# Shaping a nanobody against Immunity protein 22

A phenylalanine sits in a loop of Immunity protein 22, a protein from Bacilli, with several acidic side chains for company. This patch is the site for a 122-residue nanobody. Every structure and every effect on binding here is computed, based on a prediction model's assessment of the interface, and none is measured.

The target: MADKNDVSLWLGNFSDKEALDKYVEVSYTEEGDSIPSQFEKDYKLGYYDRDLIERDWIPVKNKNIRELLEGFSYDEQLIPQFKNQETIYNSILLVYNYSYNKEEDKRISIVNQNYQINFVGVASYLDE

The starting nanobody: EVQLQASGGGLVQAGGSLRLSCAASGSRFYIRWAAWYRQSPGKERELVAKSRGSHIWYADSVKGRFTISNDAAKNTVDLQMNSLKPEDTAVYYCNADFGESILDDSYGRDVWGQGTQVTVSS

This is the structural model for those sequences.
């Protein structure tokens, strides 16, 4: 069962762009085995296409979903499927062709001394 | 008010390179997304490249040759154009949308820069 055309959304607060970049960074051993990102560890992600992450860090926190999502792939279709937030965020993380709703042991909010990140929900888009 | 200033156009031989730059002027703004368009004589304006954060899109005609970069800290959007061809000759326009400290649902904030002429000779 494929997650084709699903998009999973996380919003969070990170200290700067480099911190968000490192959060989703996947590295490899010399033998070619992947080392999971902190994002993958935090949410115990199943299979997803790492090339289909879209993300941004913005210098002014925002809770308006249009401003948070505008400019990403399929934004005009995705924006109506989410609500304006009650908390302001500086970090946006989208995983395309992946539905986090299908995971058995979902984690919603992760908060520590270094960052905050929340799973917001899943939307769908049509190719074209 | 926010204004965009595009620069970097000029005349270059085929196979050469140019770097276009688009800088925002004004206080308290950052670029949320940015795009470069071009328009050749007698043709409609076409989207060449678009970026939001890590997401970058290129038209097929320029993929692999052009690179867009968006630096929110510097409020600049650049278009590096390599391996230029005569068919890349056009007026290039930058277009960007801006975030500010206002947290409302404002849809009409995108701004266009003046065009810059790129001419590629064979």
């Amino acid at each position: 069962m494929a997650d084709k055309n699903d998009v999973s959304l996380w919003l969070g607060n990170f200290s700067d762009k480099e911190a968000l970049d490192k959060y989703v960074e996947v590295s490899y051993t010399e033998e070619g085995d992947s080392i999971p990102s902190q994002f993958e560890k935090d949410y115990k992600l199943g299979y997803y296409d790492r090339d289909l992450i879209e993300r941004d860090w913005i210098p002014v926190k925002n809770k308006n979903i249009r401003e948070l999502l505008e400019g990403f792939s399929y934004d005009e279709q995705l924006i109506p499927q989410f609500k304006n937030q009650e908390t302001i965020y500086n970090s946006i993380l989208l995983v395309y062709n992946y539905s986090y709703n299908k995971e058995e042991d979902k984690r919603i909010s992760i908060v520590n001394q270094n960052y905050q990140i929340n799973f917001v929900g899943v939307a769908s888009y049509l190719d074209e | 008010e926010v204004q965009l200033q595009a620069s970097g156009g000029g005349l270059v031989q085929a196979g050469g390179s140019l770097r276009l730059s688009c800088a925002a002027s004004g206080s308290r703004f950052y670029i949320r997304w940015a795009a470069w368009y071009r328009q050749s004589p007698g043709k409609e304006r076409e989207l060449v490249a678009k970026s939001r954060g890590s997401h970058i899109w290129y038209a097929d005609s320029v993929k692999g040759r052009f690179t867009i970069s968006n630096d929110a800290a510097k409020n600049t959007v650049d278009l590096q154009m390599n391996s230029l061809k005569p068919e890349d000759t056009a007026v290039y326009y930058c277009n960007a949308d801006f975030g500010e400290s206002i947290l409302d649902d404002s849809y009409g904030r995108d701004v266009w820069g003046q065009g810059t002429q790129v001419t590629v000779s064979s």

Residues are numbered sequentially along each chain, with no antibody scheme. Each step makes one or two swaps in the parent sequence, the best nanobody so far, within its binding loops: CDR1, CDR2 and CDR3.

## Step 1: G53->E and Y107->F

Q: G53 in CDR2 grazes target R55 and D56, while Y107 in CDR3 rests against target R66 and hydrogen-bonds to it. Would G53->E with Y107->F make the binder better?

A: Probably not; it looks far worse. The model cannot place this variant reliably. A glutamate beside target D56 may be crowded and repelled, and phenylalanine lacks tyrosine's hydroxyl, so either swap could contribute.

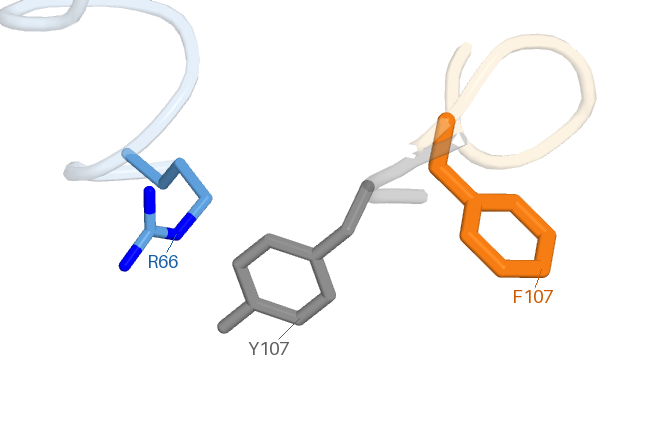
Y107->F overlaid on the parent's pose near target R66, with the old side chain gray, the new one orange and the target blue. In every panel, a dashed line is a polar contact in that particular model; the text counts only contacts that most of the models share.

## Step 2: R52->Q and H55->K

Q: In CDR2, R52 forms a salt bridge with target D56, hydrogen-bonds to the backbone of target E67, L68 and E70, and lies against target G71 and F72. Binder H55 hydrogen-bonds to target E54 and S73 and touches that same phenylalanine. Rate R52->Q with H55->K: helps, hurts, or neutral?

A: Hurts badly, by prediction, and no dependable pose emerges. Shorter, neutral glutamine probably cannot reproduce arginine's network, and lysine lacks histidine's ring geometry.

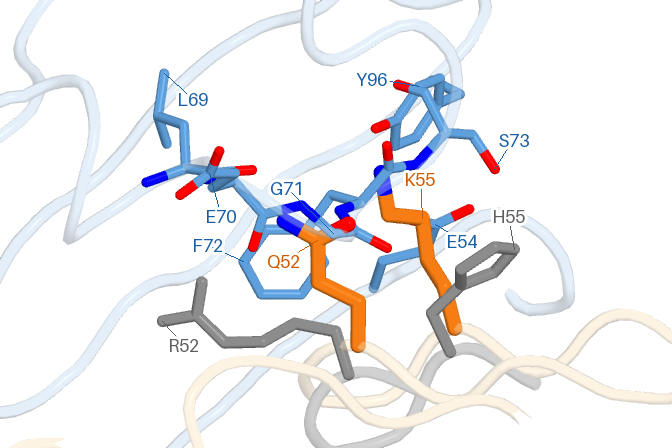
R52->Q and H55->K overlaid on the parent's pose, with target residues including E54, E70, G71, F72 and S73.

## Step 3: G53->A and I102->V

Q: G53 sits lightly against target R55 and D56, and I102 in CDR3 has no lasting contact. How does a variant with G53->A and I102->V fare against the parent sequence?

A: It fares far worse in the model. A53 presses on target D56, V102 stays free, and the nanobody shifts. Binder K50 gains a salt bridge with target D75, but binder Y30 leaves target V60 and binder R52 loses its hydrogen bond to target E67. The added methyl may be displacing the loop.

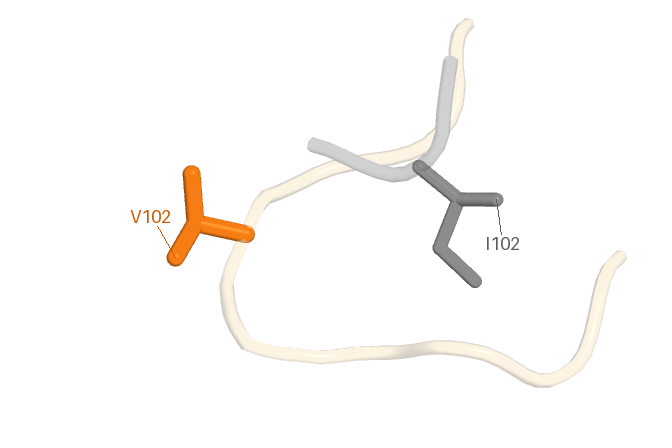
I102->V with the parent overlaid on the new pose and no target residue near enough to draw.

## Step 4: Y30->V and G53->I

Q: Y30 in CDR1 lies across target I58, P59 and V60, while G53 skims target R55 and D56. How do Y30->V and G53->I change affinity?

A: They probably lower it sharply. The model finds no convincing arrangement. Valine would cover less of the hydrophobic patch, and isoleucine may not fit where glycine does, but the two effects cannot be separated.

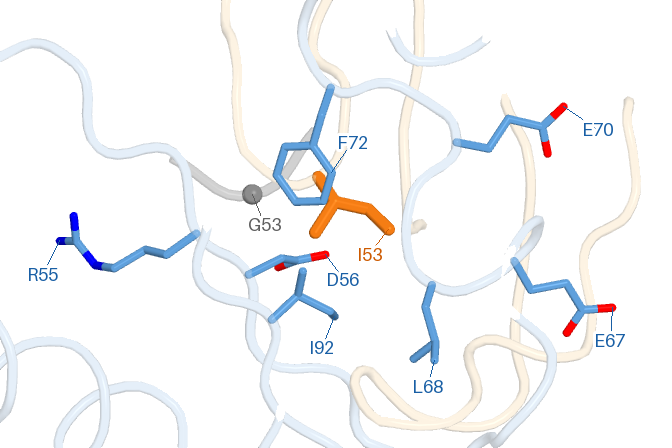
G53->I overlaid on the parent's pose, with target residues including R55, D56 and F72.

## Step 5: R32->N and D105->W

Q: R32 in CDR1 forms salt bridges with target E67 and E70, while D105 in CDR3 has no regular partner. Would R32->N with D105->W improve the binder?

A: Probably not; it looks much worse, and its placement is uncertain. Removing a positive charge from beside the glutamates is a plausible cause, though the bulky tryptophan could also disturb CDR3.

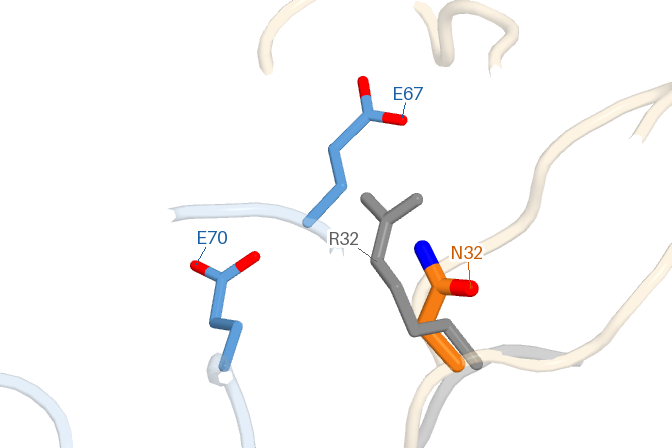
R32->N overlaid on the parent's pose beside target E67 and E70.

## Step 6: G53->A

Q: G53, with no side chain, only brushes target R55 and D56. Does G53->A alone help, hurt, or make no difference?

A: It is predicted to hurt. A53 meets target D56 and binder K50 again pairs with target D75. Meanwhile, binder Y30 loses target I58 and V60, and binder R32 loses its salt bridge to target E67. Even a methyl seems too much this close to the target's strand, which fits the poor showing of every variant that replaces this glycine.

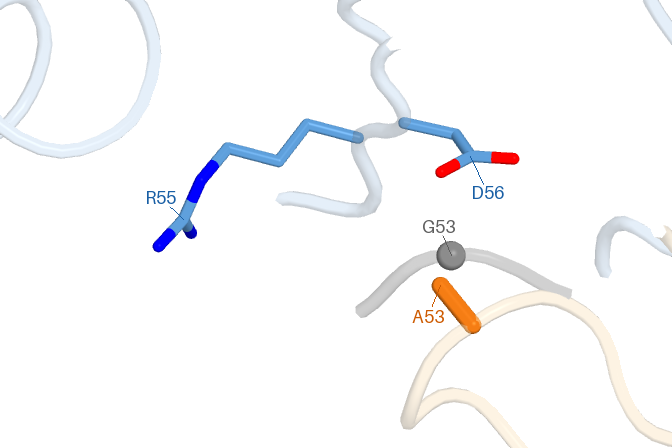
G53->A beside target R55 and D56.

## Step 7: L103->Q and D105->N

Q: Neither L103 nor D105, both in CDR3, keeps contact with the target. How does the variant with L103->Q and D105->N compare with the parent sequence?

A: It fares better in the prediction, and both swaps carry forward. Neither new residue settles on the target, and binder Y107 stops leaning on target R66, so the contacts do not explain the gain. Shedding a negative charge near an acidic site may help.

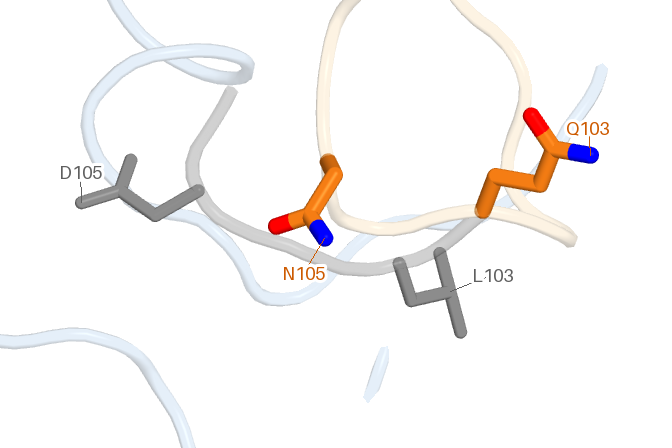
L103->Q and D105->N with the parent overlaid on the new pose and no target residue in drawing range.

## Step 8: R32->K and H55->Y

Q: R32 forms a salt bridge with target E67, while H55 hydrogen-bonds to target E54 and S73 and touches target F72. What do R32->K and H55->Y do to affinity?

A: They probably leave it about unchanged, so the parent sequence stays. The pose is different, however: K32 pairs with target E54, and Y55 rests on target I58. Similar predicted outcomes can conceal different interfaces.

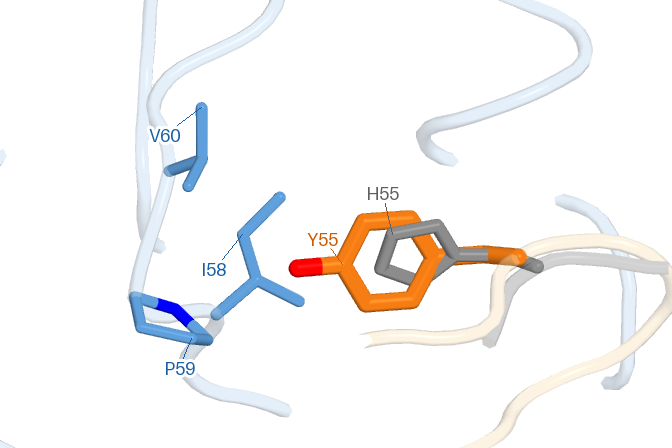
H55->Y near target I58, P59 and V60, with the parent overlaid on the new pose.

## Step 9: S54->T and S101->L

Q: S54 in CDR2 lies against target R55 and hydrogen-bonds to its backbone, while S101 in CDR3 just reaches target V60. Would S54->T with S101->L make a better binder?

A: Probably, yes, and both join the parent sequence. T54 keeps serine's contacts, including a backbone-to-backbone bond, and L101 settles on target P59. Binder R109 gains a salt bridge with target E70, while binder W33 loses touch with target G71. Threonine suits strand-like pairing and leucine adds hydrophobic contact, so either could be responsible.

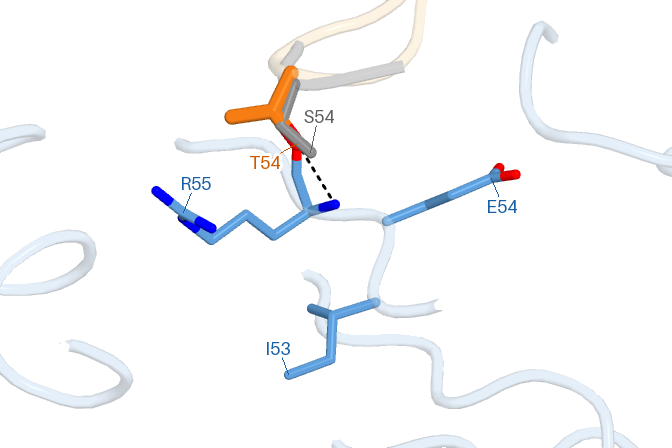
S54->T beside target I53, E54 and R55.

## Step 10: Y107->P

Q: Y107 no longer has a consistent target contact in the parent sequence. Rate Y107->P: helps, hurts, or neutral?

A: Helps, according to the model, and the swap is kept. P107 only grazes target E67, but binder D104 now meets target I88 and binder W33 regains target G71. The gain comes even though binder R109 loses its salt bridges to target E67 and E70, and binder D97 nears the like-charged target E67. Proline may restrict CDR3 to a shape that fits better.

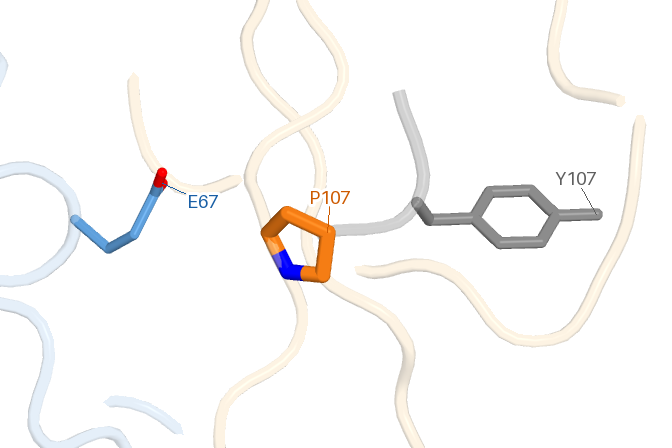
Y107->P near target E67, with the parent overlaid on the new pose.

## Step 11: H55->Y

Q: H55 still sits against target E54 and F72, with hydrogen bonds to target E54 and S73. How does H55->Y fare on its own?

A: It fares far worse in the model. The pose changes again, with Y55 on target I58 and its backbone hydrogen-bonded to target E70. Tyrosine seems too large for histidine's niche. The neutral result in step 8 may reflect the accompanying K32 or that step's different parent sequence.

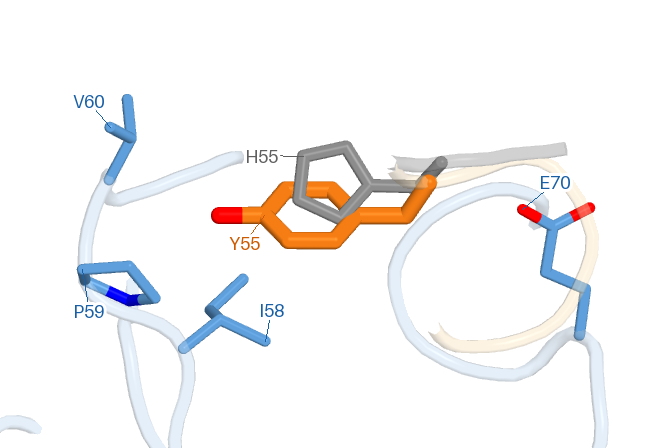
H55->Y near target I58, P59, V60 and E70, with the parent overlaid on the new pose.

## Step 12: R109->I

Q: R109 in CDR3 now lacks a stable partner on the target. How does R109->I change affinity?

A: It probably leaves it unchanged, and the swap is not kept. I109 makes no lasting contact either, suggesting that this side chain matters little in the current loop shape.

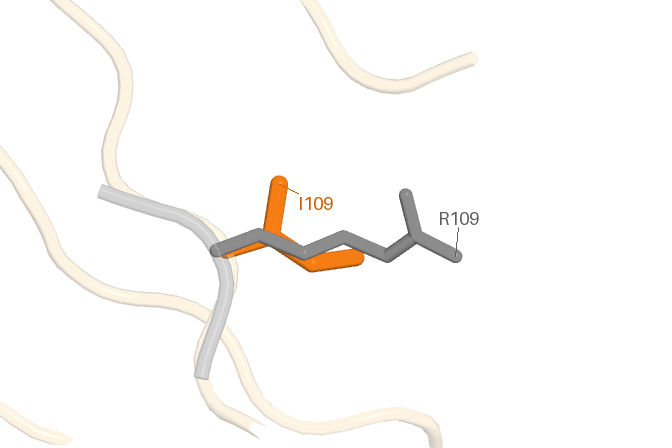
R109->I, with no target residue close enough to show.

## Step 13: R32->S and D104->I

Q: R32 pairs with target E67, and D104 in CDR3 rests on target I88. Would R32->S with D104->I make the binder better?

A: Probably not; it looks far worse, with no trustworthy pose. As in step 5, a short, neutral residue at binder position 32 cannot form the salt bridge. That may explain the drop, although D104->I could share the blame.

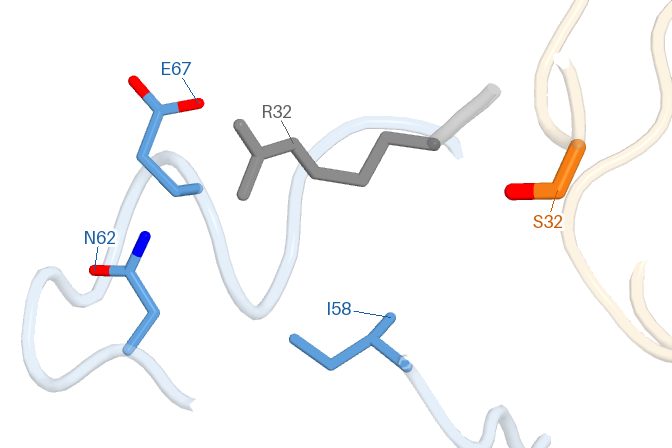
R32->S overlaid on the parent's pose near target I58, N62 and E67.

## Step 14: S106->T and G108->D

Q: In CDR3, S106 and G108 use their backbones to hydrogen-bond to target N62 and E67, respectively. Do S106->T and G108->D help, hurt, or change nothing?

A: They are predicted to hurt. Both positions disengage, binder D104 leaves target I88, and binder N105 loses a backbone bond with target K61. Binder R109 regains its salt bridge to target E67, evidently without compensating. Aspartate may be repelled by that glutamate, or either swap may distort the loop.

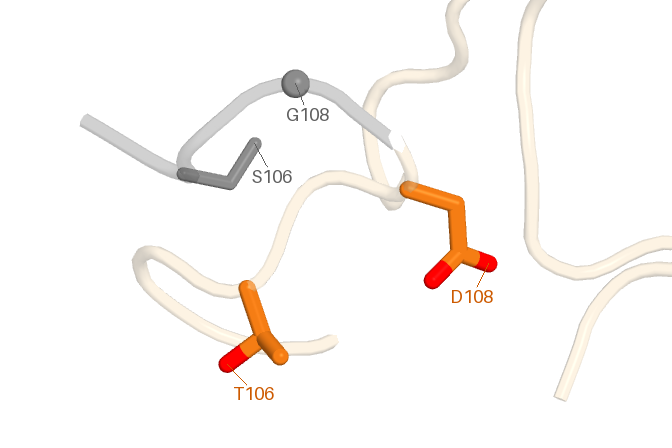
S106->T and G108->D with the parent overlaid on the new pose and no target residue near enough to draw.

## Step 15: R32->L and W33->I

Q: R32 holds its salt bridge to target E67, while its neighbor W33 covers target E70 and G71 and hydrogen-bonds to the former. How does the variant with R32->L and W33->I fare?

A: It fares worse in the prediction, so the parent sequence stands. L32 touches target E70 and I33 covers target E70 and G71, but the salt bridge and hydrogen bond vanish. Binder Y30 and D104 also lose target V60 and I88, respectively. Hydrophobic contact alone seems a poor substitute on this acidic surface.

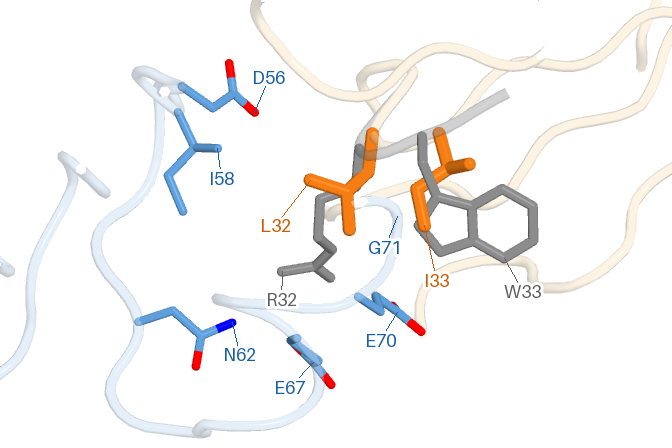
R32->L and W33->I, with target residues including E67, E70 and G71.

## What this target wants

The best design comes from step 10. It carries S54->T, S101->L, L103->Q, D105->N and Y107->P, and is predicted to be far better than the start, with a confidently modelled interface.

Its sequence: EVQLQASGGGLVQAGGSLRLSCAASGSRFYIRWAAWYRQSPGKERELVAKSRGTHIWYADSVKGRFTISNDAAKNTVDLQMNSLKPEDTAVYYCNADFGELIQDNSPGRDVWGQGTQVTVSS

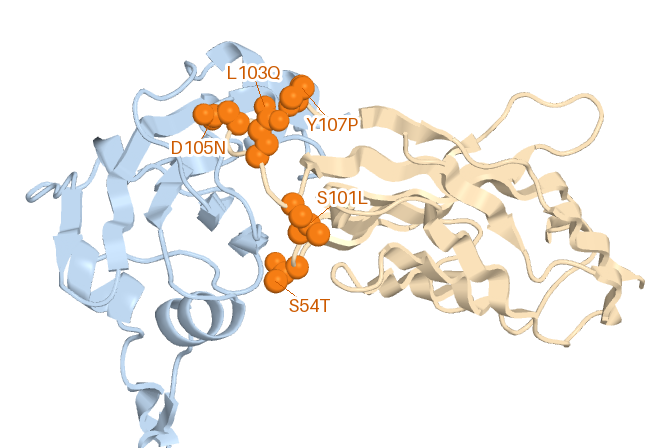
The final complex, with the target pale blue, the binder pale orange and side chains that differ from the start as orange spheres.

The predictions favor positive charges and hydrogen-bonding side chains facing the target's acids: binder R52 at target D56, binder R32 at target E67, binder W33 at target E70, and binder H55 at target E54 and S73. Much of that evidence comes from paired swaps. Along the target's strand, they favor glycine at binder position 53 and a small hydroxyl residue at 54. Binder Y30 and L101 supply hydrophobic cover for the target's I58 to V60 stretch.

In CDR3, shape appears to count for more than extra salt bridges. The favored loop has neutral amides at 103 and 105 and proline at 107, with backbone hydrogen bonds from binder N105, S106 and G108 to target K61, N62 and E67.

The predictions argue against adding a side chain at binder position 53, putting tyrosine alone at 55, removing the positive charge at 32 or 52, or enlarging 106 and 108 together.